The target is a protein of the thiol-disulfide isomerase and thioredoxin family from Spirochaetota.

Target sequence: MKPVQSYNEITQLIQQNEAVLFYCSAPSCGVCKSLKPKVIELVQSHFPNLPMYYVDIDAIPEARGQLSVYSVPAVLVYFKGKELIREARNFGIMELGAKIDRYYSMIFESAV

Starting antibody Fv, each chain numbered sequentially: VH: QVQLQESGPGLVAPSQSLSITCTVSGFPFGIPGINWVRQPPGKGLEWLGMIRLFGETYYNSALKSRLSISKDNSKSQVFLKMNSLHTDDTARYYCARFRKNAEGYWGQGTTLTVSS VL: DIVLTQSPASLSASVGETVTITCRASGNIDGYVAWYQQKQGKSPQLLVYYHNKLADGVPSRFSGSGSGTQYSLKINSLQPEDFGSYYCQHGDLDTITFGGGTKLEIK

Folding the sequences together gives this model.
Amino acid sequence: MKPVQSYNEITQLIQQNEAVLFYCSAPSCGVCKSLKPKVIELVQSHFPNLPMYYVDIDAIPEARGQLSVYSVPAVLVYFKGKELIREARNFGIMELGAKIDRYYSMIFESAV
Amino acid sequence: QVQLQESGPGLVAPSQSLSITCTVSGFPFGIPGINWVRQPPGKGLEWLGMIRLFGETYYNSALKSRLSISKDNSKSQVFLKMNSLHTDDTARYYCARFRKNAEGYWGQGTTLTVSS
Amino acid sequence: DIVLTQSPASLSASVGETVTITCRASGNIDGYVAWYQQKQGKSPQLLVYYHNKLADGVPSRFSGSGSGTQYSLKINSLQPEDFGSYYCQHGDLDTITFGGGTKLEIK
């Protein structure tokens, strides 16, 4: 999971990719450390066309405001330039996977 | 390489229940999204329903009350169950993955005859 | 639910002819149309996806087109192996539907 360096990089990734996942975290977030490997496994196992990026909202304050990420962990998933998934604080990996699967399948996998 | 193979009872009496199994091979991470389609003799294709990767199910609204789709990841199997069979349910039943290019597959289908 | 109306229901043509099969949707489907060929006794095979993209290994004499609610499959210079049934298909997040089919027979 590659870190982003700026909010401008986030906006470029959204425009350049049909799908992209942002894992929003902060250094002081213990839950973020335990959840991160589970999100990585989910995406690597099931969603190979979904690039994922790490966002340190303490290091990139503009991203906190512009993305409206006021609590971590948060997962934002964009499809065709639109934020279609937002999970924060209390979410299950299976629930996240089911939500991703609906949009991901339509864009990358379905013939129709 | 992905392969789908249907198996079923062949012949069933009216008012009884059907169970058809789709055996899935060649997927590295569980059972992918699988659709069920039927085709009565000499007629067109009718979508019955699907089960997604994480277990969500969707059904043809006209048949929903009689259908149930489930899966067993440990056996690499997807199940289609249909209750209250009619002679009109006589058809070839397929499991399929609707994907572009080499990622899309249909099984060979299995014939169900509903007759007294 | 979207309903697909496919026409004609049957079609007779000679080898070397060009034919067009149409698929009309009951509402806008934004190009999310696939076309399948089914030869007698066989499972359907994908020809076209996303209205105009050819599946791998499909001859270039097949082409798809359309927008909104109107879509077509065109087969240029028919070959003997092209006779069979053709189906359009549409899907969204929750629902899949097929057109009624077109049987293409040798004249």
């Amino acid at each position: 999971m590659k870190p982003v360096q700026s909010y401008n990089e986030i906006t470029q990734l959204i425009q350049q990719n049909e799908a992209v996942l942002f894992y929003c975290s902060a250094p002081s977030c213990g839950v973020c450390k335990s959840l991160k490997p589970k999100v990585i496994e989910l995406v690597q196992s099931h969603f190979p066309n979904l690039p994922m990026y790490y966002v340190d909202i303490d290091a990139i304050p503009e991203a906190r405001g512009q993305l409206s990420v006021y609590s971590v962990p948060a997962v934002l998933v964009y499809f065709k330039g639109k934020e279609l998934i937002r999970e924060a604080r209390n979410f299950g990996i299976m629930e996240l996977g089911a939500k991703i699967d609906r949009y991901y399948s339509m864009i990358f996998e379905s013939a129709v | 390489q992905v392969q789908l193979q249907e198996s079923g009872p062949g012949l069933v009496a009216p008012s009884q229940s059907l169970s058809i199994t789709c055996t899935v091979s060649g997927f590295p991470f569980g059972i992918p999204g699988i659709n069920w389609v039927r085709q009565p003799p000499g007629k067109g294709l009718e979508w019955l329903g699907m089960i997604r990767l994480f277990g969500e199910t969707y059904y043809n609204s006209a048949l929903k009350s009689r259908l149930s789709i489930s899966k067993d990841n440990s056996k690499s199997q997807v199940f289609l169950k249909m209750n209250s069979l009619h002679t009109d349910d006589t058809a070839r039943y397929y499991c399929a993955r609707f994907r572009k290019n080499a990622e899309g597959y249909w099984g060979q289908g299995t014939t169900l005859t509903v007759s007294s | 639910d979207i309903v697909l109306t496919q026409s004609p229901a049957s079609l007779s043509a000679s080898v070397g002819e060009t034919v067009t099969i149409t698929c009309r949707a009951s509402g806008n489907i934004d190009g999310y149309v696939a076309w399948y060929q089914q030869k007698q006794g066989k499972s359907p095979q994908l020809l076209v996806y996303y209205h105009n993209k050819l599946a791998d290994g499909v001859p270039s004499r097949f082409s798809g087109s359309g927008s909104g609610t109107q879509y077509s499959l065109k087969i240029n210079s028919l070959q003997p192996e092209d006779f069979g049934s053709y189906y359009c298909q549409h899907g969204d997040l929750d629902t899949i539907t097929f057109g009624g089919g077109t049987k293409l027979e040798i004249k």

Every structure and every effect on binding described here is computed by a model; none is measured.

## Heavy-chain R99->P and K100->R, light-chain Y32->F

The binder is changed by heavy-chain R99->P and K100->R together with light-chain Y32->F. What follows for binding is a predicted impairment, and the starting design stays the incumbent. In that design, R99 in CDR-H3 forms a salt bridge with target E109, the backbone of neighbouring K100 bonds to the backbone of E109, and Y32 in CDR-L1 lies against target V112. The variant has no reliable modelled pose, so its own contacts are unknown. Proline carries no charge to offer E109, which may contribute, but the three effects cannot be separated.

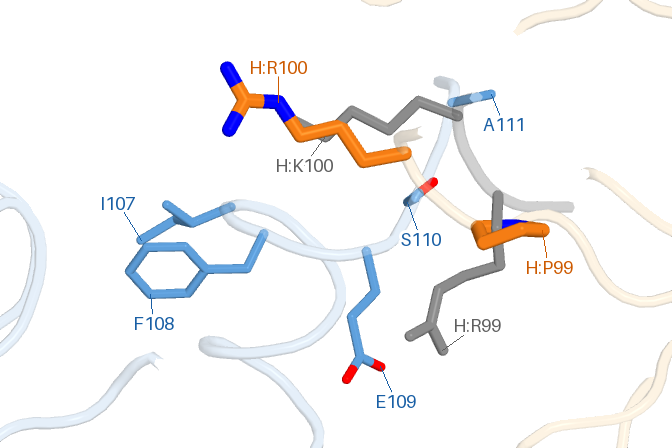
Heavy-chain K100->R and R99->P near target residues I107, F108, E109, S110 and A111, with the variant laid onto the earlier pose; the old side chains are gray, the new ones orange and the target's residues blue. Only one of the repeated predictions is pictured each time, with dashes for its possible hydrogen bonds; the text counts only contacts that most of the models share.

## Heavy-chain L53->Y, light-chain Y32->F and D94->N

In comparison to the incumbent, the binder carrying heavy-chain L53->Y with light-chain Y32->F and D94->N shows a predicted loss of affinity for the target. The starting design is retained. There, L53 in CDR-H2 rests on target H46, Y32 on V112, and D94 in CDR-L3 forms a salt bridge with target R102. No trustworthy pose shows what replaces these contacts. Asparagine is neutral, so D94->N probably gives up the charge pairing with R102, though the other two replacements may matter as much.

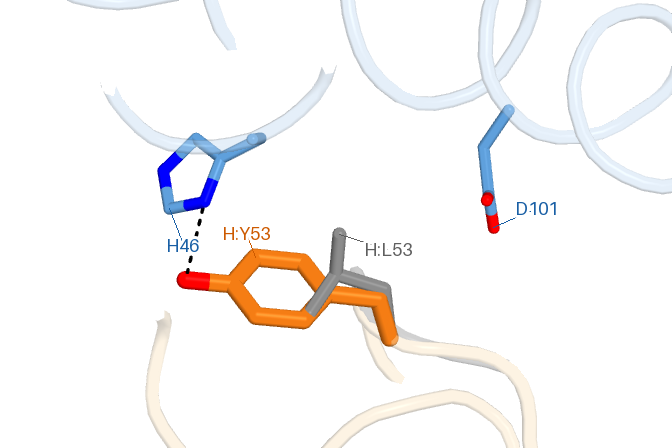
Heavy-chain L53->Y near target residues H46 and D101.

## Heavy-chain Y58->D

The heavy-chain Y58->D variant is likely to bind the target more avidly than the incumbent, and D58 is carried forward. In CDR-H2, Y58 makes a hydrogen bond to target R102; D58 makes a salt bridge with it instead. Heavy-chain E56 also gains a salt bridge with R102, and the backbone of light-chain L93 bonds to it, while the salt bridges R52–D101 and D94–R102 disappear. As this is a single replacement, the gain belongs to it, plausibly because an acidic side chain suits the positive charge of R102.

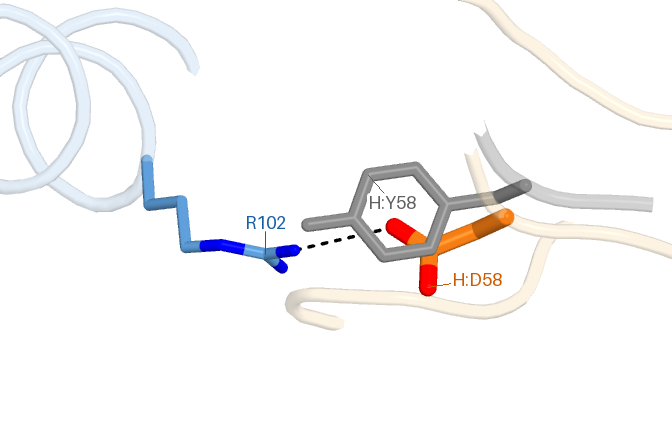
Heavy-chain Y58->D near target residue R102.

## Heavy-chain F29->E, light-chain A34->Y and L93->W

The binder is changed by heavy-chain F29->E and light-chain A34->Y and L93->W. What follows is a large predicted impairment of binding, and the incumbent stands. In it, F29 in CDR-H1 lies against target S45 and H46, A34 in CDR-L1 against A111, and L93 in CDR-L3 against R102, Y103 and M106. The variant's pose is too uncertain to read. Tyrosine is much bulkier than alanine and may crowd A111, but the loss cannot be assigned to any one replacement.

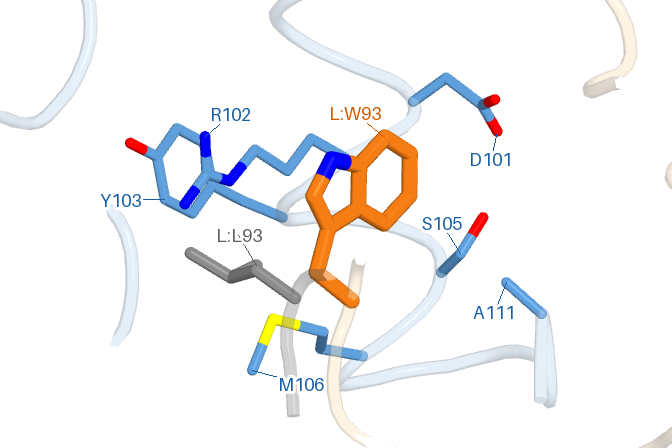
Light-chain L93->W near target residues D101, R102, Y103, S105, M106 and A111.

## Heavy-chain F98->L and K100->W, light-chain L93->F

In comparison to the incumbent, the binder carrying heavy-chain F98->L and K100->W with light-chain L93->F shows a large predicted loss of affinity. The incumbent is unchanged. Its F98, in CDR-H3, bonds through its backbone to target S110 and A111. K100 pairs backbone to backbone with E109, reaches the backbone of I107 with its side chain, and packs against E109 and S110. L93 covers R102, Y103 and M106. The model gives no dependable pose for the variant. Tryptophan lacks lysine's positive charge, a possible cost beside acidic E109, but this grouping does not isolate it.

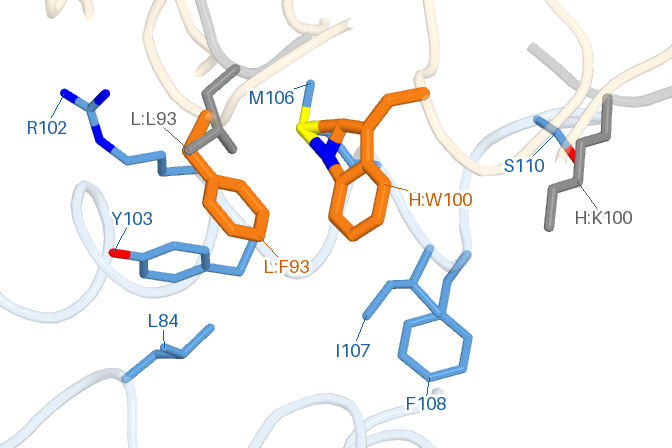
Light-chain L93->F and heavy-chain K100->W near target residues L84, R102, Y103, M106, I107, F108 and S110.

## Heavy-chain E56->W and R99->H, light-chain L93->V

The variant with heavy-chain E56->W and R99->H and light-chain L93->V is likely to bind the target far less avidly than the incumbent, which is kept. In the incumbent, E56 in CDR-H2 packs on target A98 and forms a salt bridge with R102, R99 forms one with E109, and L93 covers R102, Y103 and M106. What the new side chains touch remains unresolved. Tryptophan cannot replace the negative charge that E56 presents to R102, which may explain part of the loss.

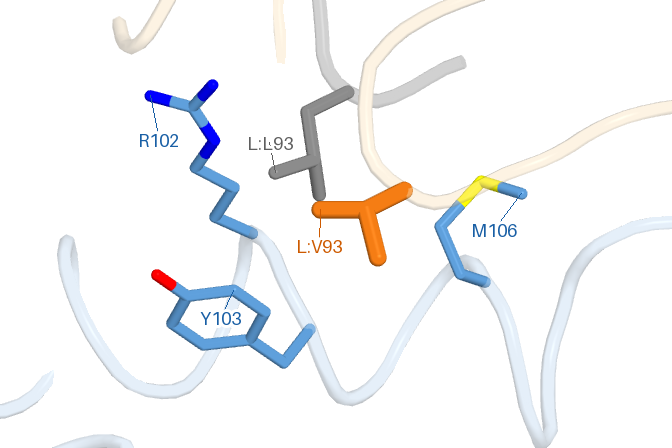
Light-chain L93->V near target residues R102, Y103 and M106.

## Heavy-chain L53->F and D58->W, light-chain Y32->S

The binder is changed by heavy-chain L53->F and D58->W and light-chain Y32->S. What follows is a large predicted impairment of binding, so D58 and its partners remain in the incumbent. There, L53 rests on target H46, D58 forms its salt bridge with R102, and Y32 bonds to K80 while lying against V112. The variant's contacts cannot be read with confidence. A neutral tryptophan at position 58 cannot form that salt bridge, a likely contributor, though not one tested alone here.

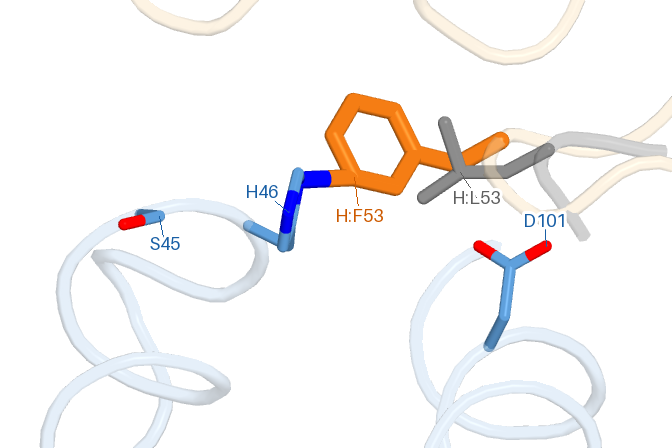
Heavy-chain L53->F near target residues S45, H46 and D101.

## Heavy-chain F98->Q and R99->F, light-chain Y32->W

In comparison to the incumbent, the binder carrying heavy-chain F98->Q and R99->F with light-chain Y32->W shows a predicted gain in affinity for the target. All three are carried forward. The binder shifts on the target. F98 loses its backbone bonds to S110 and A111, while Q98 bonds to S105 and its backbone. F99 gives up the salt bridge with E109 but still packs on it, and Y105 now bonds to E109. W32 leaves K80 and V112 for M106. Glutamine's polarity suits S105, but the three contributions remain unseparated.

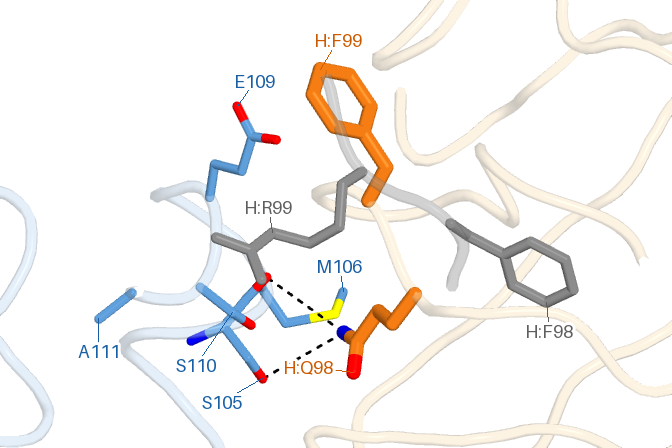
Heavy-chain F98->Q and R99->F near target residues S105, M106, E109, S110 and A111.

## Heavy-chain R52->W

The heavy-chain R52->W variant is likely to bind the target far less avidly than the incumbent, which keeps R52. In CDR-H2, R52 packs on target R102 despite their like charges. W52 covers more, touching D101, R102 and S105, yet Q98 loses its hydrogen bonds to S105 and its backbone, and L53 no longer packs on D101. The bulk of tryptophan may disturb these neighbours, so that added local contact does not repay the loss.

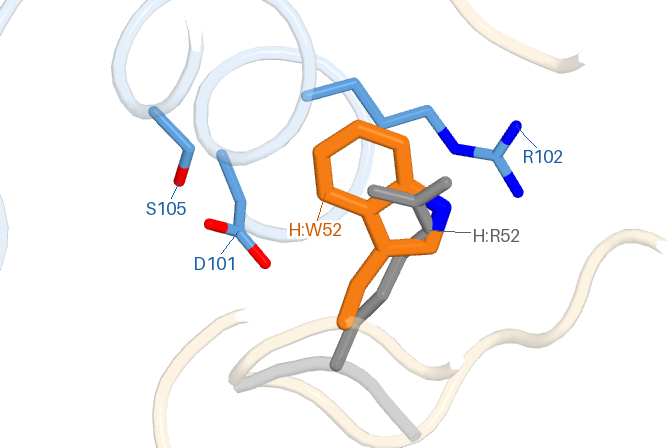
Heavy-chain R52->W near target residues D101, R102 and S105.

## Heavy-chain F29->H and N101->G, light-chain I96->Y

The binder is changed by heavy-chain F29->H and N101->G and light-chain I96->Y. What follows for binding is a predicted enhancement, and all three join the incumbent. Position 29 makes only slight contact with target H46 and V112 before and after. In CDR-H3, N101 grazes M106, whereas G101 pairs backbone to backbone with S105, as K100 now does too. Light-chain I96 has no lasting contact; Y96 lightly meets M106. Glycine's small size may ease the approach of the backbone, but the gain belongs to the group.

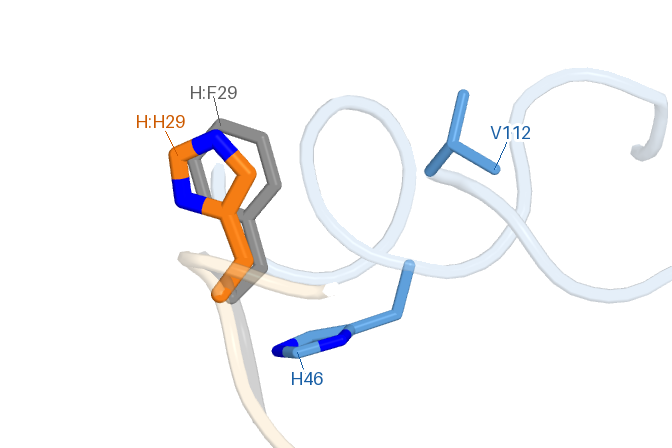
Heavy-chain F29->H near target residues H46 and V112.

## Heavy-chain P28->S and A102->S, light-chain H51->A

In comparison to the incumbent, the binder carrying heavy-chain P28->S and A102->S with light-chain H51->A shows a large predicted loss of affinity. None is adopted. No lasting target contact is seen at these positions, in CDR-H1, CDR-H3 and CDR-L2, before or after. The binder nevertheless moves: F27 leaves V112, and L53 leaves F47 and D101. The direct contacts do not explain why, nor which replacement is responsible.

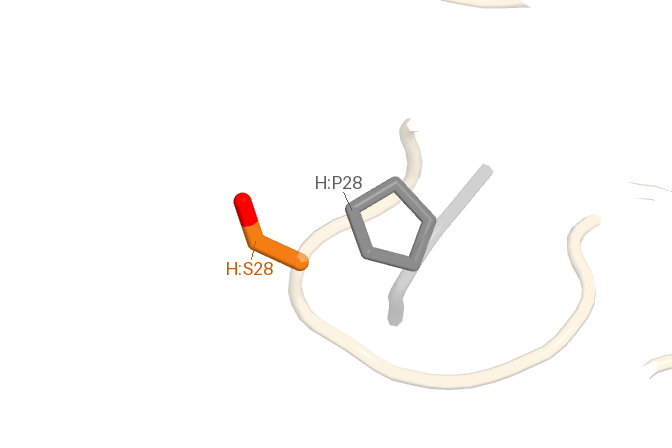
Heavy-chain P28->S, with no target residue close enough to be drawn.

## Heavy-chain F54->H and F99->M, light-chain Y50->K

The variant with heavy-chain F54->H and F99->M and light-chain Y50->K is likely to bind the target far less avidly than the incumbent, which is retained. Its F54, in CDR-H2, packs among target L42, H46, F47, M94, G97 and A98; F99 packs on E109, and Y50 in CDR-L2 only grazes K80. The variant's pose is not dependable. Histidine is smaller and more polar than phenylalanine and probably fills this largely greasy site less well, though F54->H is not isolated.

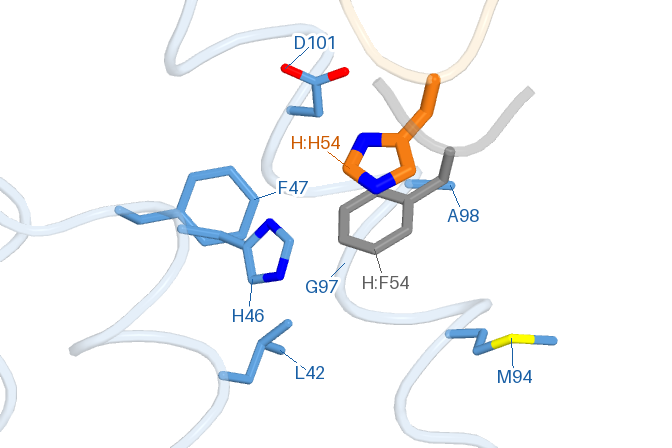
Heavy-chain F54->H near target residues L42, H46, F47, M94, G97, A98 and D101.

## Heavy-chain A102->S

The binder is changed by heavy-chain A102->S alone. What follows is a large predicted impairment of binding, and A102 stays in the incumbent. Neither alanine nor serine at this CDR-H3 position has a lasting target contact, but the pose shifts. N35, Q98 and W106 move onto V112, while F27 leaves it, L53 leaves D101 and F54 leaves F47. Serine adds a polar group to a small side chain, which may upset the loop's own packing; the target contacts cannot confirm this.

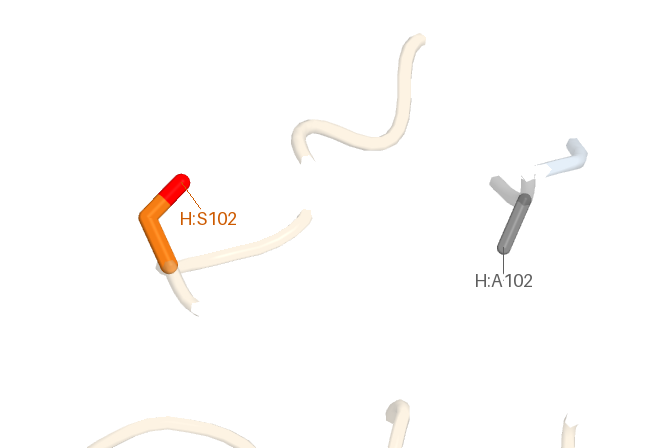
Heavy-chain A102->S, with the old binder laid onto the new pose and no target residue close enough to be drawn.

## Heavy-chain G101->R and Y105->L, light-chain D92->N

In comparison to the incumbent, the binder carrying heavy-chain G101->R and Y105->L with light-chain D92->N shows a large predicted loss of affinity. The incumbent is unchanged. G101 gives up its backbone pairing with S105, and R101 instead forms a salt bridge with target E18. Y105 loses a slight contact with E109, while position 92 still grazes M106. The pose shifts, and F27, L53 and F54 each lose packing. Arginine's bulk may be hard to fit where glycine sits, but the replacements are not separated.

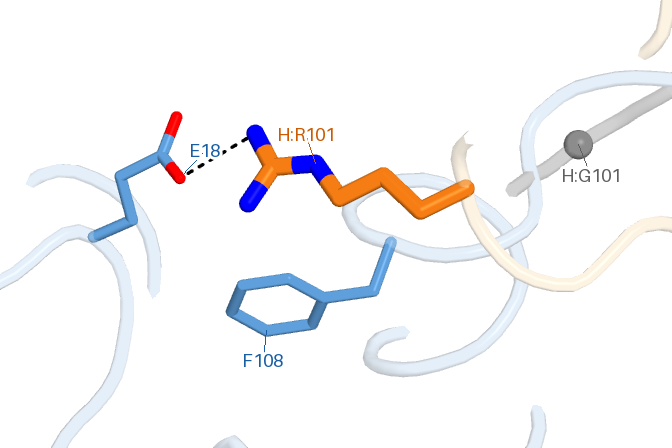
Heavy-chain G101->R near target residues E18 and F108, with the old binder laid onto the new pose.

## Heavy-chain K100->M

The heavy-chain K100->M variant is likely to bind the target far less avidly than the incumbent, so K100 stays. M100 keeps the backbone pairing with S105 and packs on M106, I107, F108 and E109, more residues than lysine covers. Elsewhere, F27 loses V112, L53 loses F47 and Q98 loses its bond to S105. Loss of lysine's positive charge near E109 may also count, although no salt bridge is seen there.

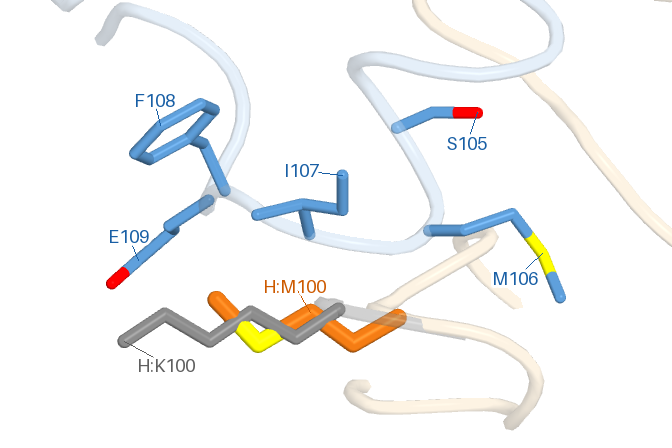
Heavy-chain K100->M near target residues S105, M106, I107, F108 and E109.

## Heavy-chain P28->S

The binder is changed by heavy-chain P28->S alone. What follows is no clear net effect on predicted binding, and the incumbent keeps P28. Proline has no lasting target contact here, and S28 merely grazes V112. F27 loses its packing on V112 and K100 its packing on I107, without a clear predicted cost. The position appears tolerant, perhaps because it lies at the edge of the contact.

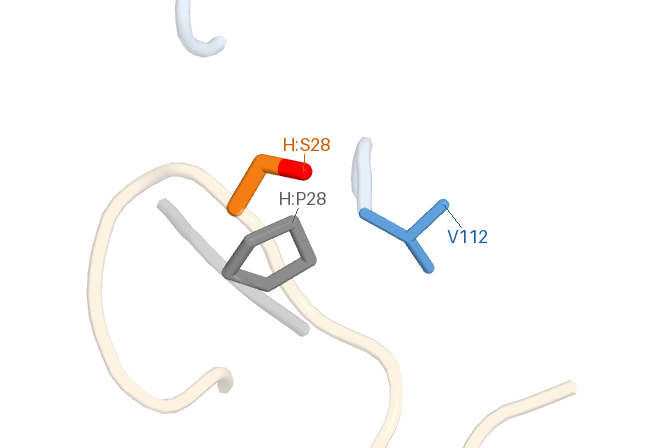
Heavy-chain P28->S near target residue V112.

## Heavy-chain F99->D

In comparison to the incumbent, the binder carrying heavy-chain F99->D shows a large predicted loss of affinity for the target, and F99 is kept. F99 packs on E109, whereas D99 places a second negative charge beside it. The pose shifts, with F27, L53 and F54 losing packing as N35, W32 and L93 find new contacts. Repulsion between the like charges is the simplest explanation.

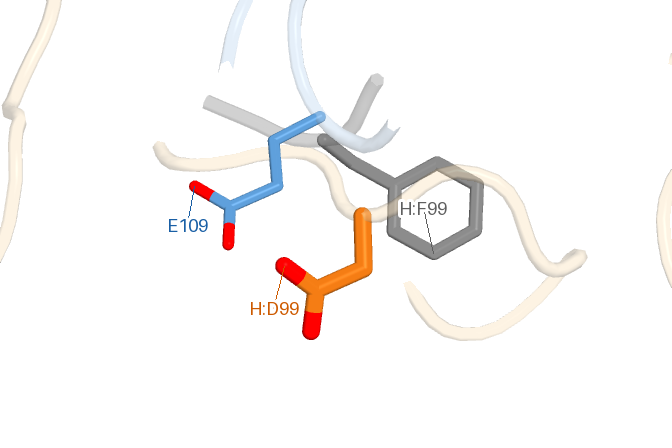
Heavy-chain F99->D near target residue E109, with the old binder laid onto the new pose.

## The resulting design

The best design overall is the variant completed by heavy-chain F29->H and N101->G and light-chain I96->Y. It also carries heavy-chain Y58->D, F98->Q and R99->F and light-chain Y32->W, and its predicted binding is far stronger than that of the starting design.

Final design: VH: QVQLQESGPGLVAPSQSLSITCTVSGFPHGIPGINWVRQPPGKGLEWLGMIRLFGETDYNSALKSRLSISKDNSKSQVFLKMNSLHTDDTARYYCARQFKGAEGYWGQGTTLTVSS VL: DIVLTQSPASLSASVGETVTITCRASGNIDGWVAWYQQKQGKSPQLLVYYHNKLADGVPSRFSGSGSGTQYSLKINSLQPEDFGSYYCQHGDLDTYTFGGGTKLEIK

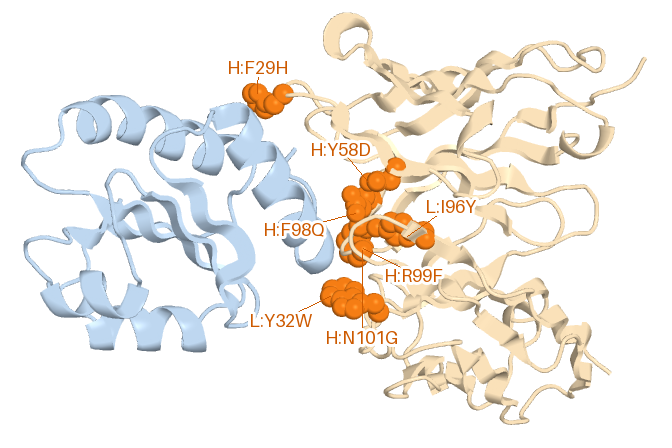
The whole final complex, with the target in pale blue, the binder in pale orange, and the side chains that differ from the start as orange spheres.

## What this target wants from a binder

The predictions favor acidic heavy-chain side chains facing target R102: D58 and E56 both form salt bridges with it, and Y58->D helps on its own. R52 is also worth keeping, since tryptophan there is costly despite its wider contact. F54 fills the largely greasy site around L42, F47 and M94, where a large aromatic side chain looks suitable; histidine fails only as part of a group.

In CDR-H3, a polar Q98 meets S105, and the backbones of K100 and G101 pair with the same residue. The predictions favor lysine over methionine at 100 and, less certainly, glycine over arginine at 101. Near E109, R97 supplies a salt bridge and F99 packs; an acid at 99 is to be avoided. A102 should stay small and nonpolar, as even serine is harmful, whereas P28 tolerates change.

On the light chain, W32 packs on M106 and L93 on R102 and Y103. Valine, phenylalanine and tryptophan at 93 all appear in weakened groups, so leucine is the cautious choice, not a proven need.